# Substitutions at the interface of an antibody Fv and a CSD domain-containing protein

Target, a cold-shock domain (CSD)-containing protein: MTGTVKFFNESKGYGFITNDETGSDIFVHATALNGVELKEGDKVEYEEEEGRKGMVAAQVQVVD

Starting antibody Fv: VH: EVQLVESGGGLVQPDGSLRLSCAVSGYSVTSYNPNNWIRQTPGKGLEWVASVGYKGITDYNPSVKGRITISRDGSKNTFYLQMNSLRAEDTAVYYCAKLNIIEFIEAFDVWGQGTLVTVSS VL: DIQLTQSPSSLSASVGDRVTITCRASKSLIFRGSNLLNWYQQKPGRAPKLLIYAASSLESGVPSRFSGSGSGTHFTLTISSLQPEDFATYYCQQSYGDPLTFGQGTKVEIK

Folding the sequences together gives this model.
């Protein structure tokens, strides 16, 4: 899936990604980033997986 | 279990300095959950002061900017509040607290017992 | 800053009474369908203790006589049958915006 980072709060380690096709937002936690830094507007590829409060982003990578 | 224990409070003169410590057990101060200082005055109630969180990133209440620094030491599992240029308005009980974050839900779930800082007038 | 205003500032009640405390926020605390408002209990000389998070979710180990309700800008904490150990000061706290802020407190005293 491809999306655009809506925001990422660095001090709290979480944010949201907007899916480029559906426009729906998905939660992302720093543990899914494997050291990748996110900022508002970054283009990403990601997988969905089941989290505690619904679907969350996993295996997130910044793309050009 | 998770415990936070403050130390370092006491009586200081105006314009003085003091360093508070919060010893943490049951989790690592370098984990994703931010570690916080919250202070309480008799007339003003509870005020969030500072946090140190993910990747060591710090945040401060604008009311204390420039005089107060939060830091941590992972090897001692401890975080600190350095207070400089102290004023009468800084007189308070200082609590350390863990901000628990589950997705976007945040609450201070564990608190220390507090340490009193008194700035003499 | 988001201001939280509690009502009443204090109240006197008897054991067994139903007690209701309100918290009003200067802006809506709804984020993605959740109300980002917490409640704490503080006894004299003690640290605050988390009672309720996300407006209505009861923290583990907190007695079921405590409940939270409300949405947006208006929230309530209810104690269904006041016990001797419930005489304390209660604070609401928002986690919607930075800085995190607290209400001024509501003191519940013995009548």

Residues were numbered sequentially along each chain, not by an antibody scheme. All structures and binding effects were computed, and none was measured.

The site included the target's strand aromatics F7, Y14, F16 and F27, together with K6, D25 and H29. One target loop contributed E10, S11 and K12, and another contributed R52 and K53. Each step was made on, and compared with, the best design up to that point, called the parent sequence.

## The aromatic face and its surroundings

In step 1, the light-chain R32F variant was predicted to bind the target about as well as the parent sequence and was not kept. In CDR-L1, arginine had lain against target F16 and formed a salt bridge with D25, but sat near the like charge of K6. Phenylalanine contacted all of these and F7. Broader packing and relief of repulsion may have offset the lost salt bridge.

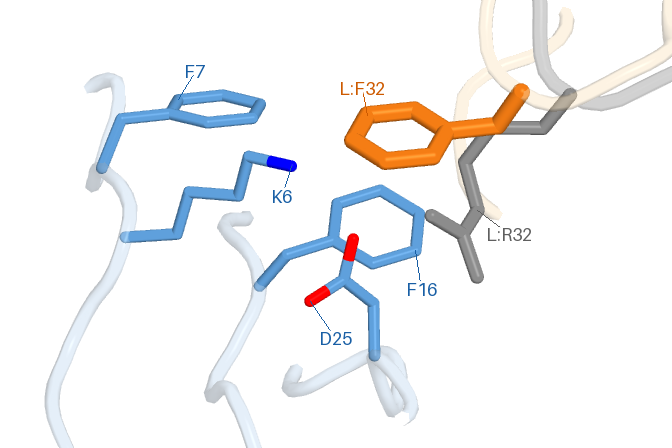
Light-chain R32F with target K6, F7, F16 and D25, showing the old side chain in gray, the new one in orange and target residues in blue. Throughout, dashed lines are the polar contacts of just the one model drawn; a bond that most other predictions lack is treated as absent in the text.

In step 2, the modelled grip of the heavy-chain K55Y/L99D variant loosened greatly, and the pair was dropped. K55 in CDR-H2 had formed a salt bridge with target E37, while L99 in CDR-H3 had only grazed target K12. The variant could not be placed reliably on the target, so no new contacts were available to explain the loss.

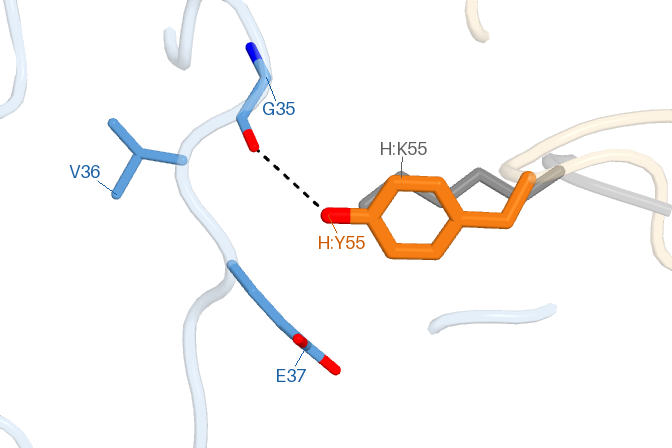
Heavy-chain K55Y with target G35, V36 and E37.

With heavy-chain F104Y and light-chain F31I in step 3, predicted affinity was essentially neither gained nor lost, and the parent sequence stood. The CDR-H3 tyrosine retained packing with target Y14 and F16 and also reached F27. The smaller CDR-L1 isoleucine kept target F16 but lost F7. The two effects may have cancelled, or both may have been minor.

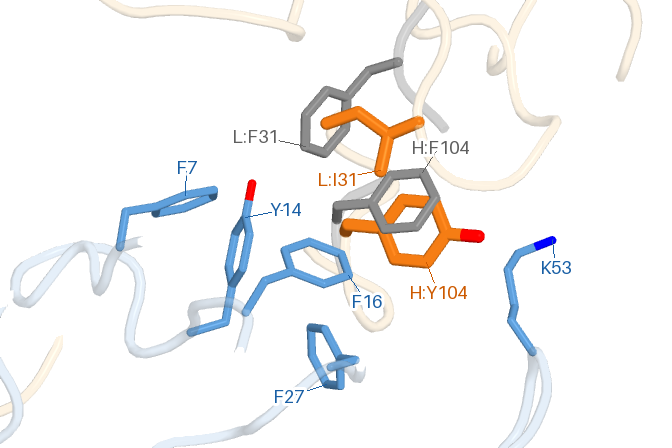
Heavy-chain F104Y and light-chain F31I with target F7, Y14, F16, F27 and K53.

Compared with the parent sequence, the light-chain R32Y variant of step 4 was predicted to bind far more tightly, and it was carried forward. Tyrosine preserved packing with target F16 and D25, replaced the D25 salt bridge with a hydrogen bond and removed the positive charge beside target K6. Because phenylalanine had brought no gain, the hydroxyl probably mattered in this background.

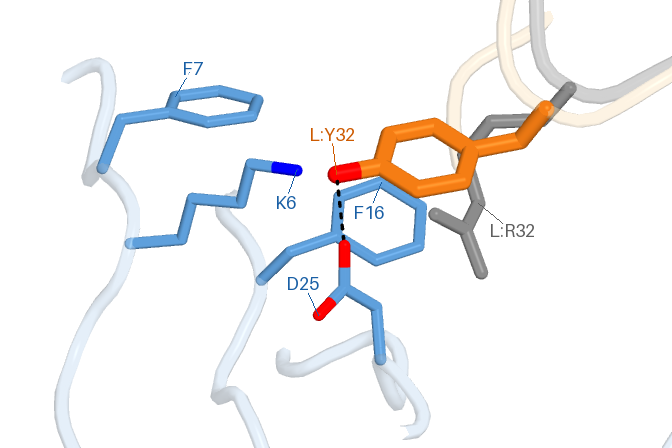
Light-chain R32Y with target K6, F7, F16 and D25.

## Around target S11 and K12

In step 5, the heavy-chain D59N variant was expected to bind about as well as the parent sequence and was not retained. Aspartate and asparagine at this CDR-H2 position both hydrogen-bonded to target S11, suggesting that the contact did not need a charge.

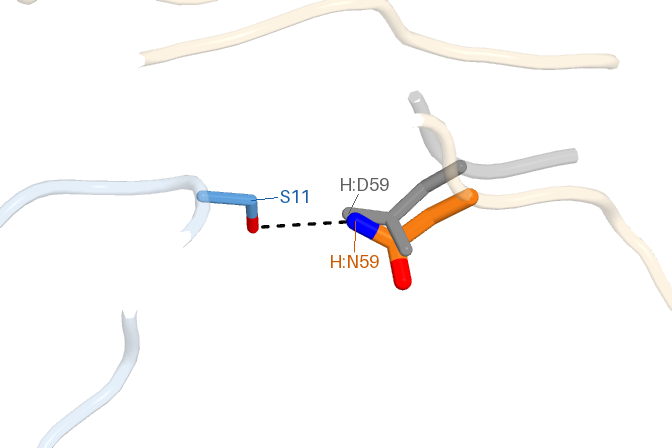
Heavy-chain D59N with target S11.

In step 6, the computed grip of the heavy-chain I101L/I102H variant loosened sharply, and these CDR-H3 substitutions were discarded. L101 still rested against target K12 and Y14, but H102 exchanged packing with target R52 for a hydrogen bond to T31. Neighbouring heavy-chain E103 lost its contact with target F27 and its hydrogen bond to the K53 backbone. The loop may have been seated less favorably, although neither substitution could be blamed alone.

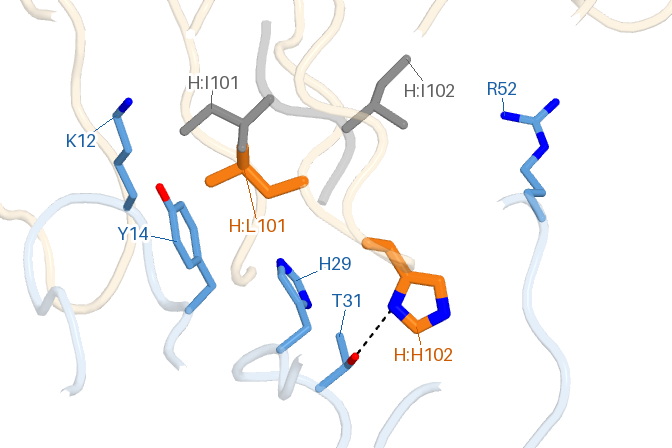
Heavy-chain I101L/I102H with target K12, Y14, H29, T31 and R52.

As a result of heavy-chain Y54E/I101Y in step 7, much predicted affinity was lost, and the parent sequence was kept. Y54 in CDR-H2 had contacted target E10, S11, G13 and A30, and I101 had contacted target K12 and Y14. No dependable bound arrangement emerged, so repulsion from target E10 and crowding by the new ring remained only possibilities.

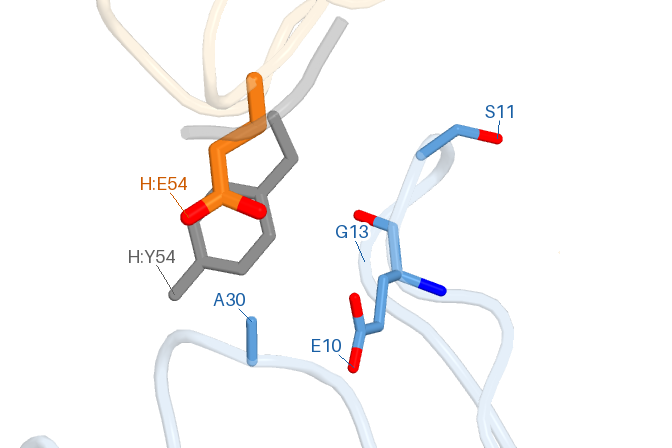
Heavy-chain Y54E with target E10, S11, G13 and A30.

Step 8 combined heavy-chain Y54F with light-chain D98E. Variant and parent sequence were predicted to bind about equally, so the latter stayed. F54 kept the backbone-to-backbone hydrogen bond with target S11 and packing with S11 and A30, while losing E10 and G13. E98 in CDR-L3 preserved the salt bridge to target K12. Retention of these polar links may explain the tolerance.

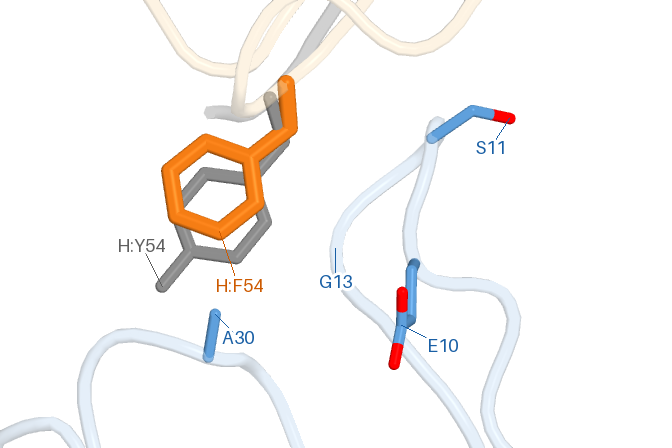
Heavy-chain Y54F with target E10, S11, G13 and A30.

In step 9, the light-chain S57D/L100Y variant was predicted to bind better and became the parent sequence. In CDR-L3, leucine had scarcely reached target K12, whereas tyrosine hydrogen-bonded to it. In CDR-L2, serine had made no lasting contact, and aspartate brushed target K53. Heavy-chain K55 also gained a salt bridge with target E10. Both new side chains were plausible partners for lysine, but their contributions were not separated.

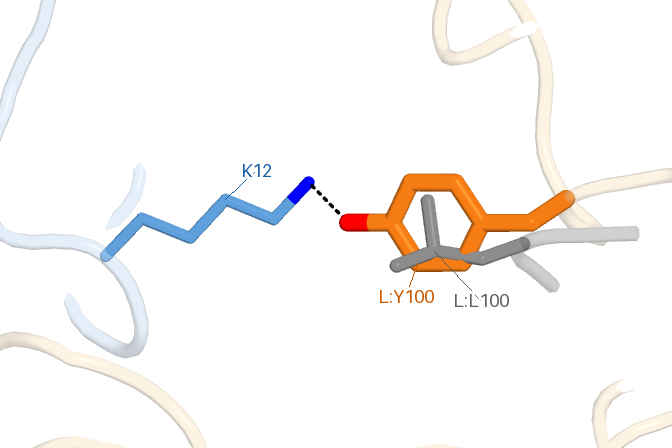
Light-chain L100Y with target K12.

## CDR-H3 and the flanking loops

In step 10, the modelled grip of the heavy-chain I57S/E103D variant loosened, and the pair was set aside. S57 in CDR-H2 maintained contact with target E10 and S11. D103 still lay against target F27 and K53 but lacked glutamate's hydrogen bonds to the R52 and K53 backbone. Aspartate carries the same charge on a shorter side chain, so insufficient reach was a likely contributor.

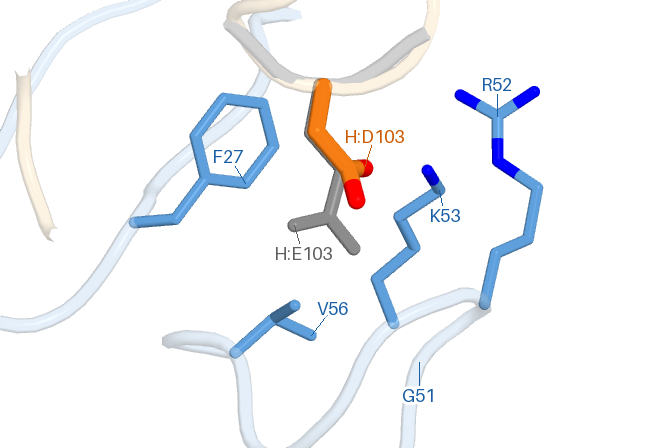
Heavy-chain E103D with target F27, G51, R52, K53 and V56.

With heavy-chain F104L and light-chain Y32F in step 11, predicted affinity fell steeply, and neither was kept. L104 held on to target F16 but lost Y14. F32 packed against target K6, F7, F16 and D25, without the hydrogen bonds that tyrosine had by then formed to K6 and D25. Either substitution could have contributed.

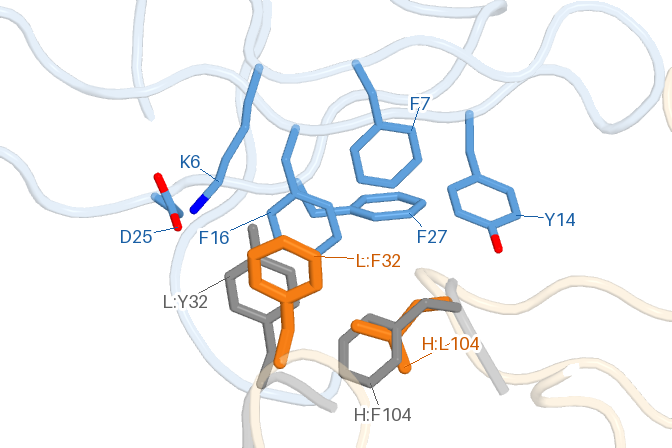
Light-chain Y32F and heavy-chain F104L with target K6, F7, Y14, F16, D25 and F27.

Relative to the parent sequence, the heavy-chain L99G/I101N variant of step 12 was computed to bind far more weakly and was rejected. G99 gave up a marginal contact with target K12. N101 hydrogen-bonded to the target K12 backbone in place of isoleucine's packing with K12 and Y14. A polar link may have been a poor exchange for that nonpolar surface, and glycine may also have made the loop base more flexible.

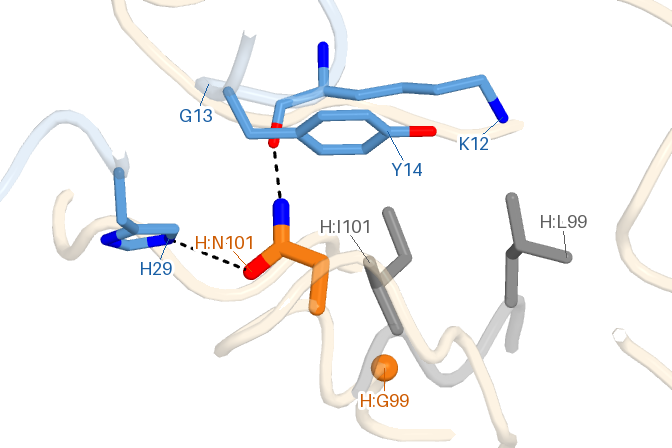
Heavy-chain L99G/I101N with target K12, G13, Y14 and H29.

In step 13, the heavy-chain Y54H/I101G variant was predicted to bind far worse and was not carried forward. H54 reproduced tyrosine's contacts with target S11. G101 lost target K12 and Y14 and only skimmed H29, while heavy-chain E103 again lost its F27 packing and K53 backbone hydrogen bond on the target. The contacts pointed toward position 101, although it was not changed alone.

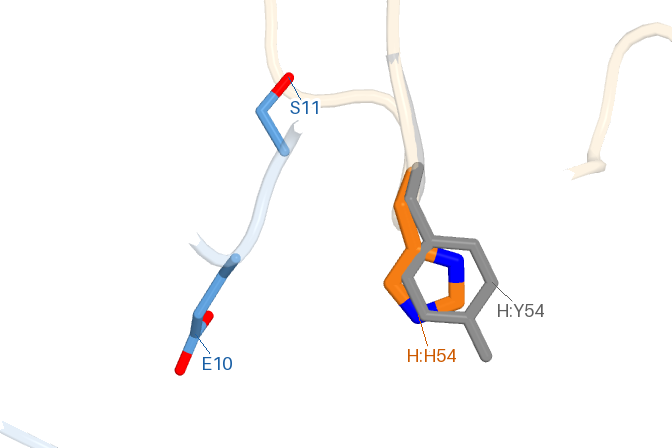
Heavy-chain Y54H with target E10 and S11.

In step 14, the computed grip of the heavy-chain F104G/A107Y variant tightened, and it became the parent sequence. Removing the ring that had rested on target Y14 and F16 left only glancing contact with them and F27. Position 107 made no persistent target contact before or after. Elsewhere, heavy-chain Y32 and P34 regained target T31 and K12, respectively, and heavy-chain I57 added a backbone hydrogen bond to target S11, while light-chain Y32 lost its hydrogen bonds. Contacts at the substituted positions did not explain the gain, which may have reflected a shift in how the loops sat.

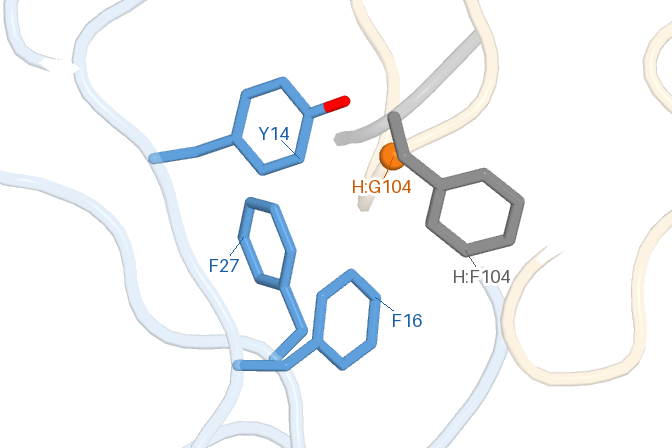
Heavy-chain F104G with target Y14, F16 and F27.

## Contacts from CDR-H3 and the light chain

As a result of heavy-chain I102R and light-chain Y32F in step 15, predicted affinity was lost, and the parent sequence stood. Isoleucine had packed with target R52 and K53. Arginine retained only R52 and placed a like charge beside it. F32 touched the same target residues as tyrosine, making repulsion at position 102 the more visible explanation, though a cost from the missing hydroxyl was not excluded.

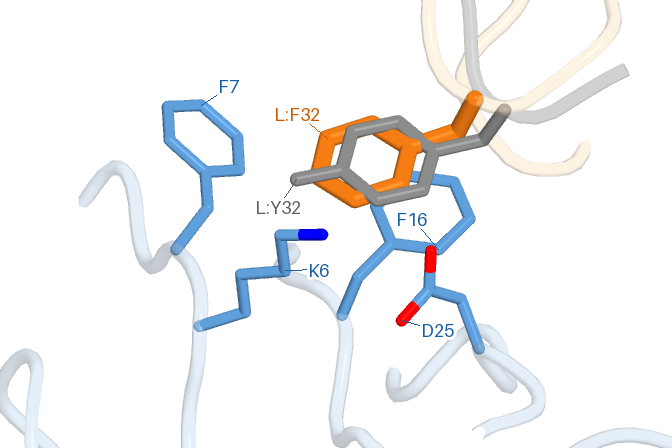
Light-chain Y32F with target K6, F7, F16 and D25.

Step 16 paired heavy-chain E106M with light-chain Y100L. Against the parent sequence, the variant was modelled to bind far more weakly and was dropped. Methionine lay against target K12 and Y14 but could not replace glutamate's salt bridge to the former or hydrogen bond to the latter. Leucine also lost tyrosine's hydrogen bond to target K12. Depriving this lysine of polar partners probably drove the decline.

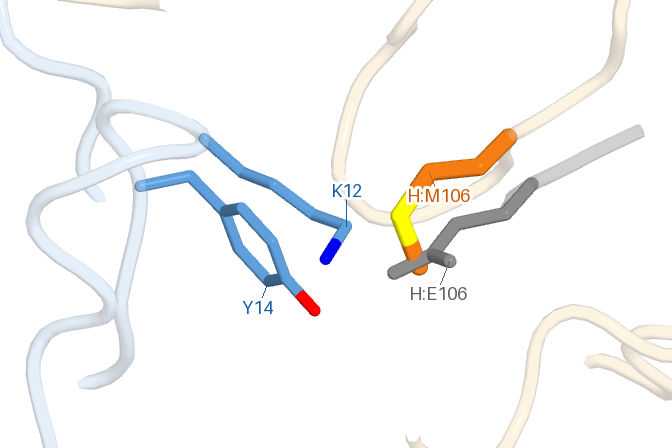
Heavy-chain E106M with target K12 and Y14.

In step 17, the variant with heavy-chain G104F and light-chain Y32R was predicted to bind far worse and was not kept. Both starting residues resumed their earlier contacts. F104 packed with target Y14 and F16, while R32 bridged to target D25, sat near the positive K6 and lacked tyrosine's contact with F7. Heavy-chain P34 and I57 lost the contacts gained in step 14. The result agreed with steps 4 and 14 but did not apportion the loss.

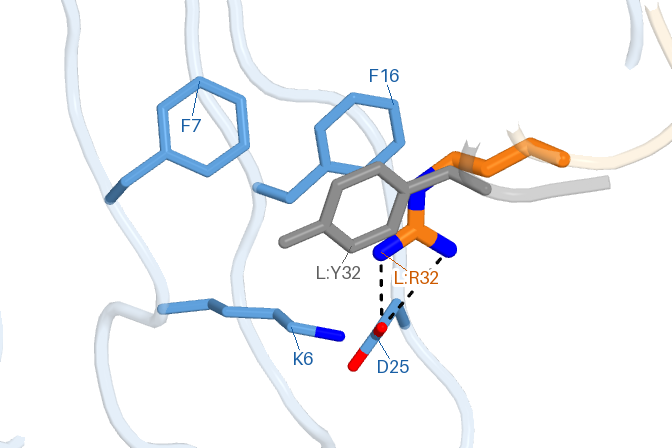
Light-chain Y32R with target K6, F7, F16 and D25.

## The whole interface

The best design came from step 14 and carried heavy-chain F104G/A107Y and light-chain R32Y/S57D/L100Y. It was predicted to bind far better than the start, and its interface was modelled with confidence.

Final sequence: VH: EVQLVESGGGLVQPDGSLRLSCAVSGYSVTSYNPNNWIRQTPGKGLEWVASVGYKGITDYNPSVKGRITISRDGSKNTFYLQMNSLRAEDTAVYYCAKLNIIEGIEYFDVWGQGTLVTVSS VL: DIQLTQSPSSLSASVGDRVTITCRASKSLIFYGSNLLNWYQQKPGRAPKLLIYAASDLESGVPSRFSGSGSGTHFTLTISSLQPEDFATYYCQQSYGDPYTFGQGTKVEIK

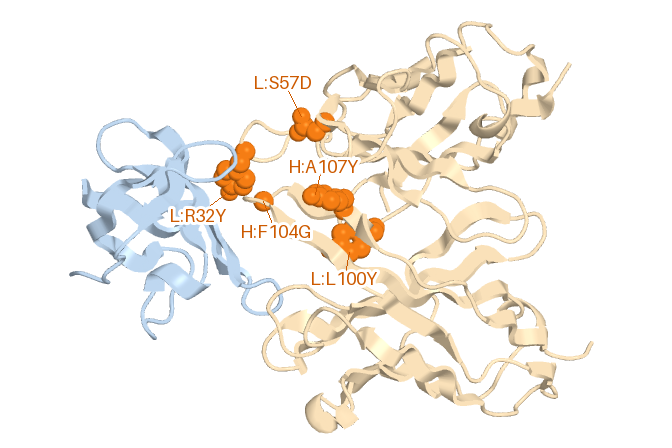
The final complex, with the target in pale blue, the binder in pale orange and side chains that differ from the start as orange spheres.

The predictions favored a neutral, hydroxyl-bearing ring at light-chain position 32, facing target K6, F7, F16 and D25. Tyrosine there was the only gain traced to a single substitution, although its hydrogen bonds did not persist in the final model. Around target K12 and Y14, the favored designs combined acidic heavy-chain E106, hydrogen-bonding light-chain Y100 and branched, nonpolar heavy-chain I101. At target R52 and K53, they offered nonpolar heavy-chain I102, a heavy-chain E103 long enough to reach the backbone, and light-chain D57, which ultimately formed a salt bridge with K53. Glycine at heavy-chain 104 was favored when accompanied by Y107.

Conservative changes were tolerated at heavy-chain 54 and 59 and light-chain 98, where polar links survived. Largely on the evidence of paired substitutions, the predictions argued against replacing heavy-chain I101, shortening heavy-chain E103, removing the polar partners of target K12, or placing positive charge beside target K6 or R52.